Interviewer: The target is acyl carrier protein from Magnoliopsida: MQAARNAIRLLRSFPPPPPAALVWVPAGSRRVSSQASAAAVLLEKQEVTDRVLDLLRSCPFIDPSKVSPTANFKNDLQLDMLDNVQVMVAVEEEFAVEIPNSEADKISSAAHLIDYIAAHPQAK

The starting nanobody, numbered sequentially along its chain, is: EVQLVESGGGLVQTGDSLRLSCAASGSLSSINTWAWFRQAPGKQRELVARVNDDGNAKYADFAKVRFTISRDTAKQTVYLQMSSLRPEDTAVYYCAVESGDSLYWGQGTQVTVSS

Designer: All structures and binding outcomes here are predicted from modeled complexes, not measured.

Interviewer: Tell me what W34M/N52D/K58R/E98I does to affinity.

Designer: It raises predicted affinity and becomes the running best. In CDR3, I98 removes a negative charge beside target D80 and touches target L82 as well as M81. In CDR2, R58 forms a salt bridge to target D83 that lysine lacked. Positions 34 and 52 make no lasting contact. Both chemical gains are plausible causes, but neither is isolated.

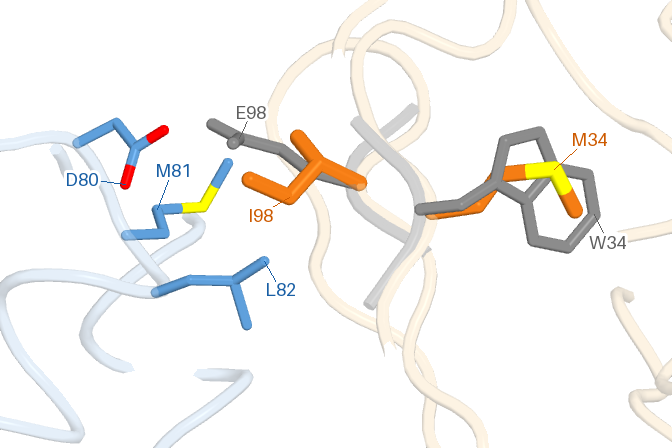
E98I and W34M are overlaid near target D80, M81 and L82, with old side chains gray, new ones orange and target residues blue. These views use one predicted model apiece and draw its polar contacts as dashes; some don't hold up in repeat predictions, and the text doesn't count them.

Interviewer: Does I98L/D101Y/S102F improve binding, or is it a liability?

Designer: It's a major predicted liability, leaving no reliable complex. I98 lay against target M81 and L82, while D101 and S102, also in CDR3, only grazed M81. Reshaping the first or enlarging the others may disrupt the fit.

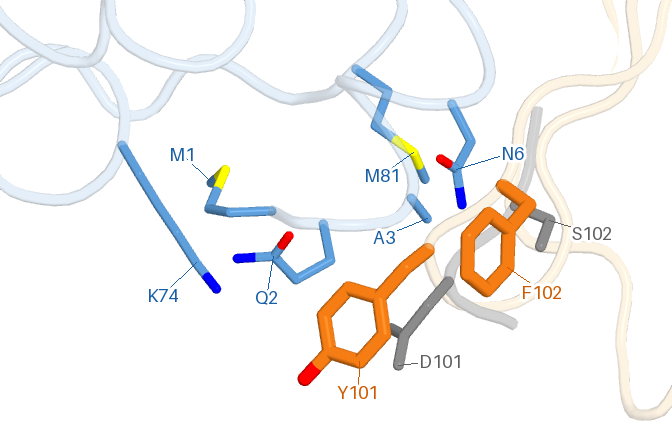
S102F and D101Y are overlaid on the earlier pose near target A3 and M81.

Interviewer: Does T33F/R50K/D101W weaken or strengthen the grip?

Designer: It greatly weakens the predicted grip, and no dependable pose emerges. CDR1's T33 touched target L82, and CDR2's R50 bridged target D80 and D83. Lysine keeps the charge but lacks arginine's broad, forked tip; the new aromatics may also crowd the site.

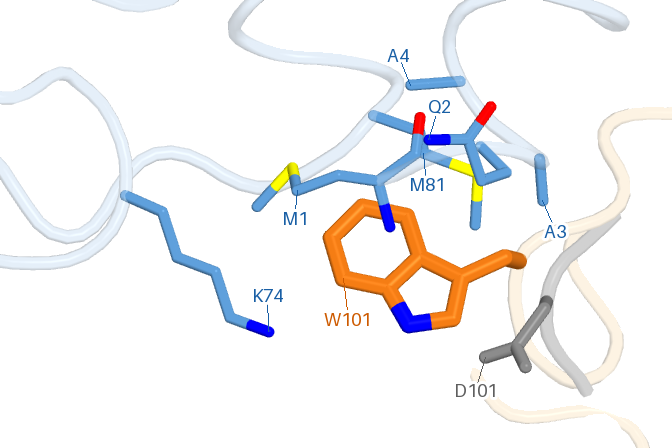
D101W is overlaid on the earlier pose near target A3 and M81.

Interviewer: What does R50K/R58K/A96L/L103F do to affinity?

Designer: Predicted affinity falls sharply, with no credible docking. Both arginines that paired with the target's aspartates become lysines. Meanwhile, CDR3 gains bulk where A96 skimmed target L82 and L103 nestled against M81 and L82. Either change could be responsible.

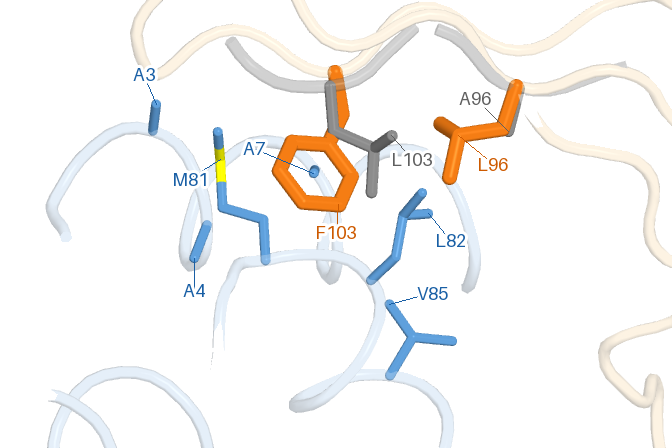
L103F and A96L are overlaid on the earlier pose near target M81, L82 and V85.

Interviewer: Is R58H/D101T/L103P a help or a liability?

Designer: A severe liability in the model, which finds no trustworthy arrangement. Histidine is shorter than arginine and mostly neutral, a poor partner for target D83. Proline replaces a leucine touching target M81 and L82, and may distort CDR3.

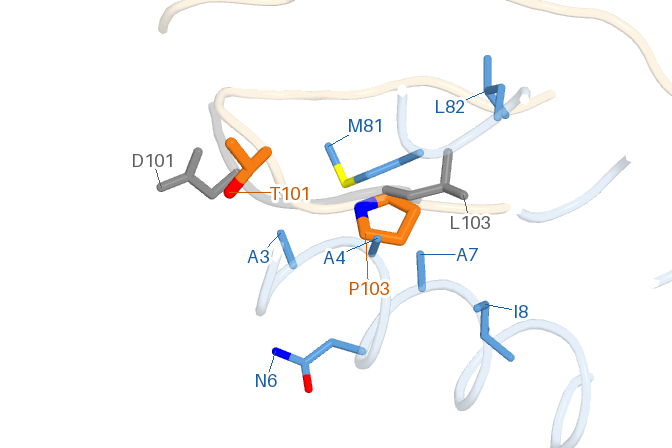
L103P and D101T are overlaid on the earlier pose near target M81 and L82.

Interviewer: Is the grip weaker or stronger with D101I/S102W/L103Y?

Designer: Much weaker, by prediction, and the placement is uncertain. The binder's arginines remain, so changing this stretch of CDR3 alone does the damage. Larger side chains may not fit around target M81.

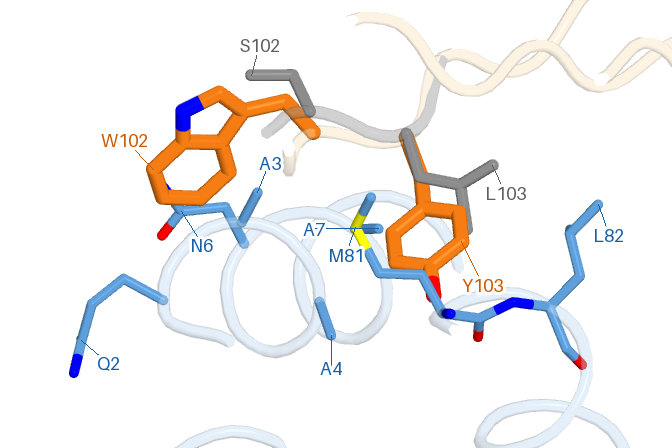
L103Y and S102W are overlaid on the earlier pose near target A3, M81 and L82.

Interviewer: Tell me how S30G/N32S/T33V affects affinity.

Designer: It raises predicted affinity, giving a new running best. In CDR1, V33 keeps threonine's contact with target L82 while swapping a hydroxyl for a methyl, which should suit a leucine neighbor. Positions 30 and 32 stay off the interface. The pose shifts, and framework W105 gains contact with L82 as binder R50 loses it.

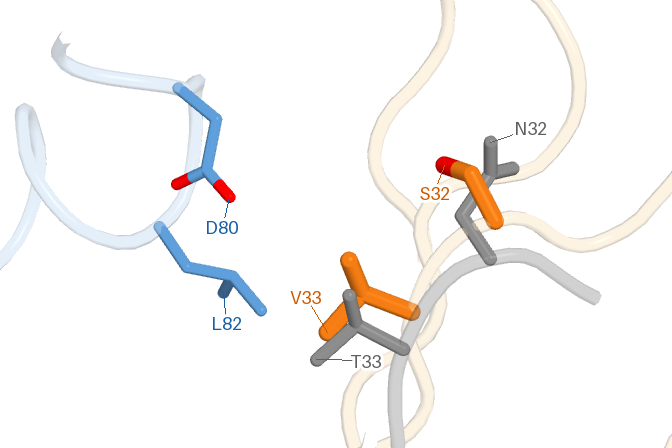
T33V and N32S are shown near target D80 and L82.

Interviewer: Does G30S/I98E improve binding or hurt it?

Designer: It hurts predicted binding. Position 30 stays clear of the target, but E98 puts negative charge back beside target D80. It and binder W105 both lose target L82. That supports a hydrophobic residue at 98.

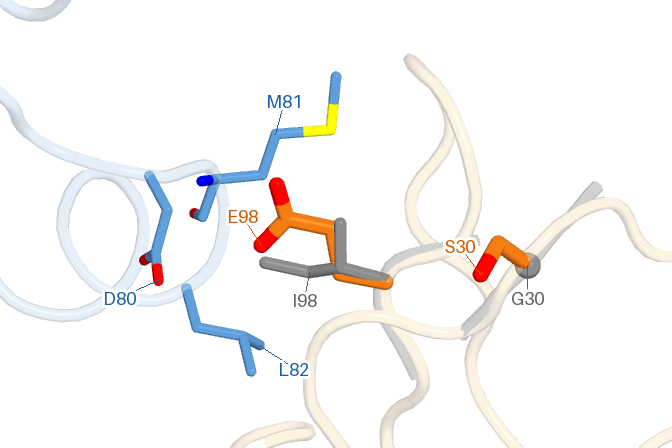
I98E and G30S are overlaid near target D80, M81 and L82.

Interviewer: Does M34W/D54K/I98E/S99Q loosen or tighten the grip?

Designer: It loosens the modeled grip. E98 now hydrogen-bonds to the backbone of target M81, yet again sits near D80 and gives up L82. The other mutated positions make no lasting contact. The hydrogen bond apparently cannot offset the repulsion and lost packing.

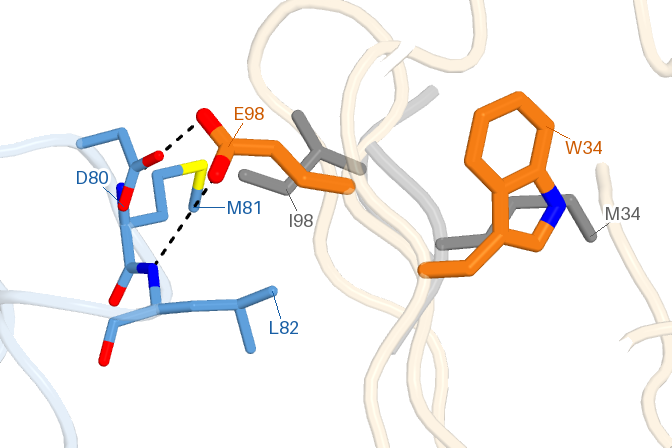
I98E and M34W are shown near target D80, M81 and L82.

Interviewer: What happens to affinity with R50P/R58I/D101E?

Designer: It drops steeply in the prediction, without a convincing complex. Neither proline nor isoleucine can replace the arginines' salt bridges to target D80 and D83. That probably matters more than lengthening D101, which only brushed target M81.

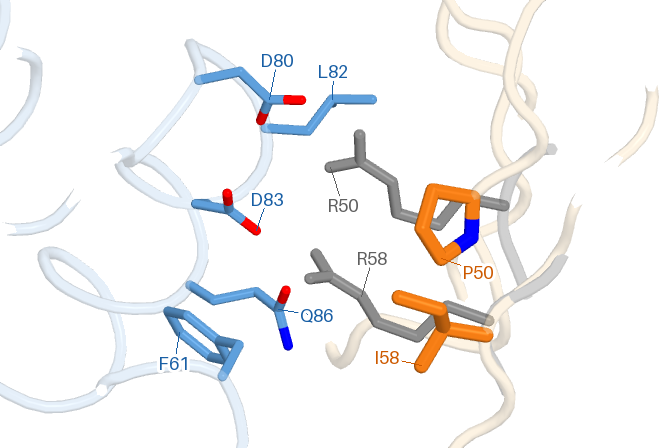
R58I and R50P are overlaid on the earlier pose near target F61, D80 and D83.

Interviewer: Is S32N/V33T/D52N/R58I an improvement or a liability?

Designer: A large predicted liability. I58 loses the bridge to target D83, and T33 only skims target D80 and L82. The binder shifts, with W105 leaving L82, while positions 32 and 52 remain out of contact. The missing bridge is a likely contributor, though not isolated.

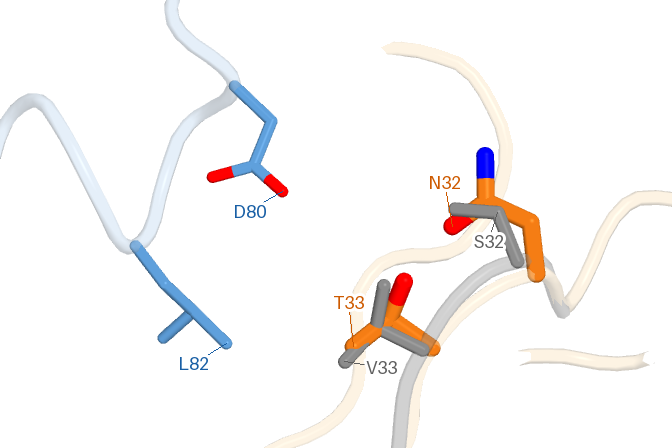
V33T and S32N are overlaid near target D80 and L82.

Interviewer: Does D101E/S102F strengthen or weaken the hold?

Designer: It weakens the predicted hold considerably. E101 still grazes target M81, while F102 leaves it to rest against A3 near the target's N-terminus. The pose moves. These contacts don't explain so large a loss.

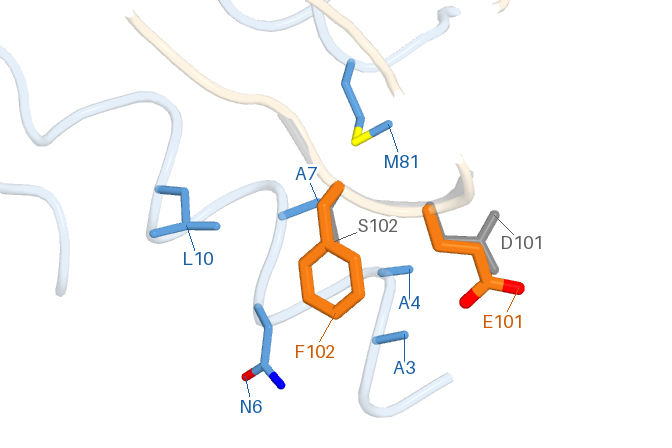
S102F and D101E are overlaid near target A3 and M81.

Interviewer: Tell me what R50I/R58K does to affinity.

Designer: It lowers predicted affinity drastically, and no pose is reliable. Only the arginines facing target D80 and D83 change, making this the clearest evidence for their joint importance. A lysine at 58 doesn't rescue the pairing.

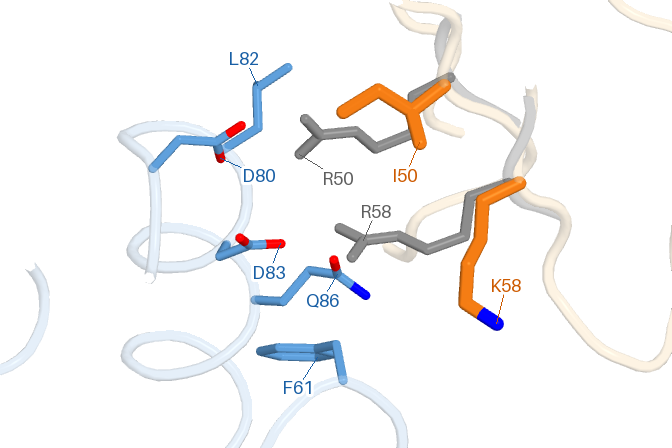
R58K and R50I are overlaid on the earlier pose near target F61, D80 and D83.

Interviewer: Does A57T/S99Q improve binding, or is it a liability?

Designer: It improves predicted binding and is carried forward as the running best. Neither T57 in CDR2 nor Q99 in CDR3 steadily touches the target. The pose shifts and framework F37 gains target V85, but losing mutants gain that contact too, so the cause is unclear.

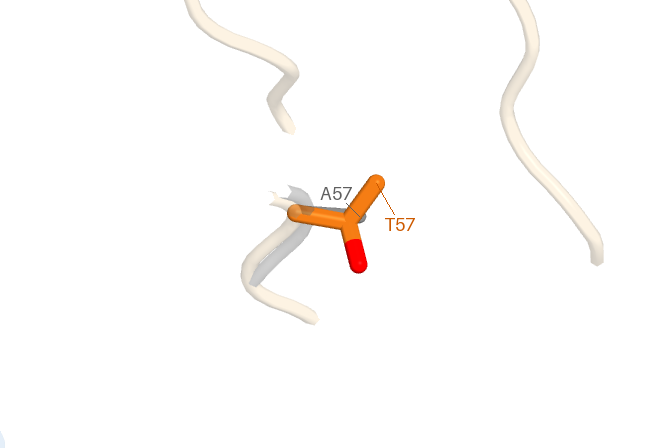
A57T is overlaid on the new pose, with no target residue close enough to draw.

Interviewer: Does D101H/S102D weaken or strengthen the grip?

Designer: It weakens the computed grip. The binder shifts, but both positions just brush target M81, as before. The contacts offer no clear explanation.

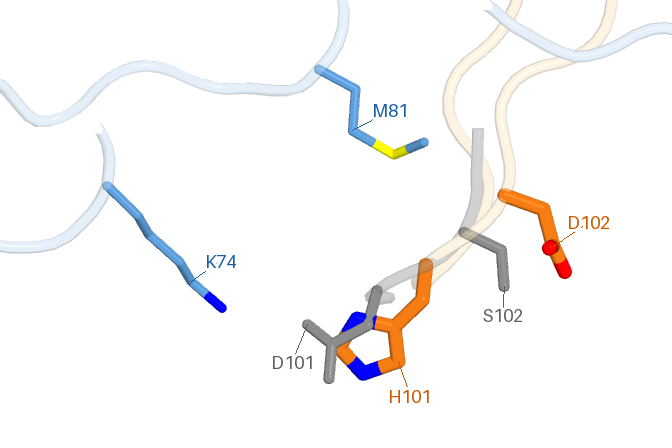
S102D and D101H are shown near target K74 and M81.

Interviewer: How does A96N/I98L change affinity?

Designer: Predicted affinity plunges, with no dependable docking. Asparagine brings a larger, polar group beside target L82, and leucine branches differently from the isoleucine that fitted against target D80, M81 and L82. Either could spoil the packing.

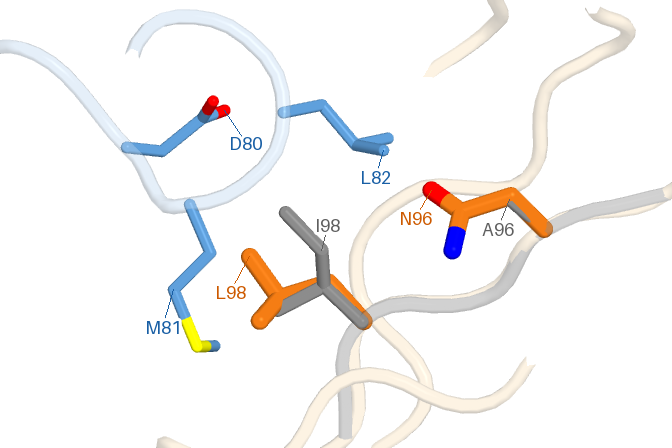
I98L and A96N are overlaid on the earlier pose near target D80, M81 and L82.

Interviewer: Does R50N/A96W/L103W help or harm binding?

Designer: It harms predicted binding badly, leaving the pose unresolved. Asparagine cannot form R50's salt bridges to target D80 and D83, and the tryptophans probably crowd target M81 and L82, where alanine and leucine sat.

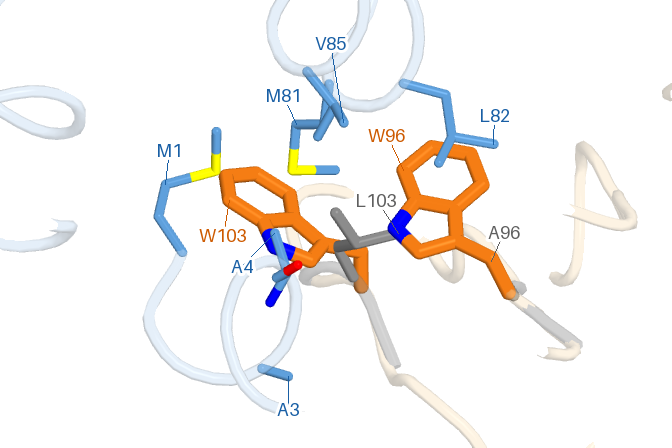
L103W and A96W are overlaid on the earlier pose near target M81, L82 and V85.

Interviewer: Is the grip stronger or weaker with R50K/R58N/I98M?

Designer: Far weaker in the model, again without a credible complex. The binder gives up both bridging arginines, including R58, which by now also leans on target F61. Flexible methionine may also fit target M81 and L82 less snugly than isoleucine.

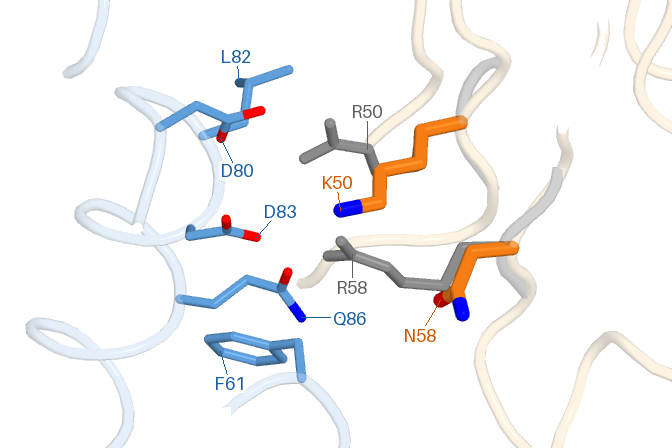
R50K and R58N are overlaid on the earlier pose near target F61, D80 and D83.

Interviewer: Which design comes out best overall?

Designer: The one carrying S30G/N32S/T33V/W34M/N52D/A57T/K58R/E98I/S99Q: EVQLVESGGGLVQTGDSLRLSCAASGSLSGISVMAWFRQAPGKQRELVARVDDDGNTRYADFAKVRFTISRDTAKQTVYLQMSSLRPEDTAVYYCAVIQGDSLYWGQGTQVTVSS

Its predicted binding is far better than the starting design's, with moderate confidence in the interface.

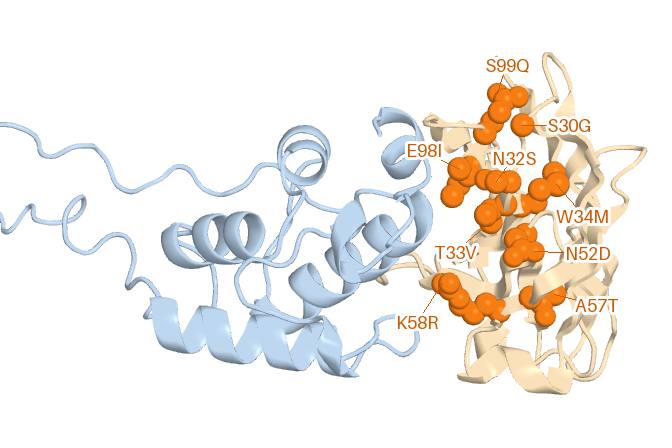
The final complex shows the target in pale blue, the binder in pale orange and mutated side chains as orange spheres.

Interviewer: What does this target want from a binder?

Designer: The predictions favor arginines at binder positions 50 and 58, with R50 bridging target D80 and D83, and R58 meeting D83 and F61. Beside them, the target's helical M81, L82 and V85 suit hydrophobic partners: I98 and L103 against the first two, and F37 and W105 against the last two. Framework Q44, R45 and L47, never varied, extend the interface along target V85, Q86, V89, E92 and E93.

The predictions disfavor glutamate at binder position 98, replacing either arginine, and added bulk at 96 or 101 through 103. Because mutations always come in groups, these preferences are inferences, but even conservative swaps such as arginine to lysine or isoleucine to leucine appear only in mutants predicted to bind much worse.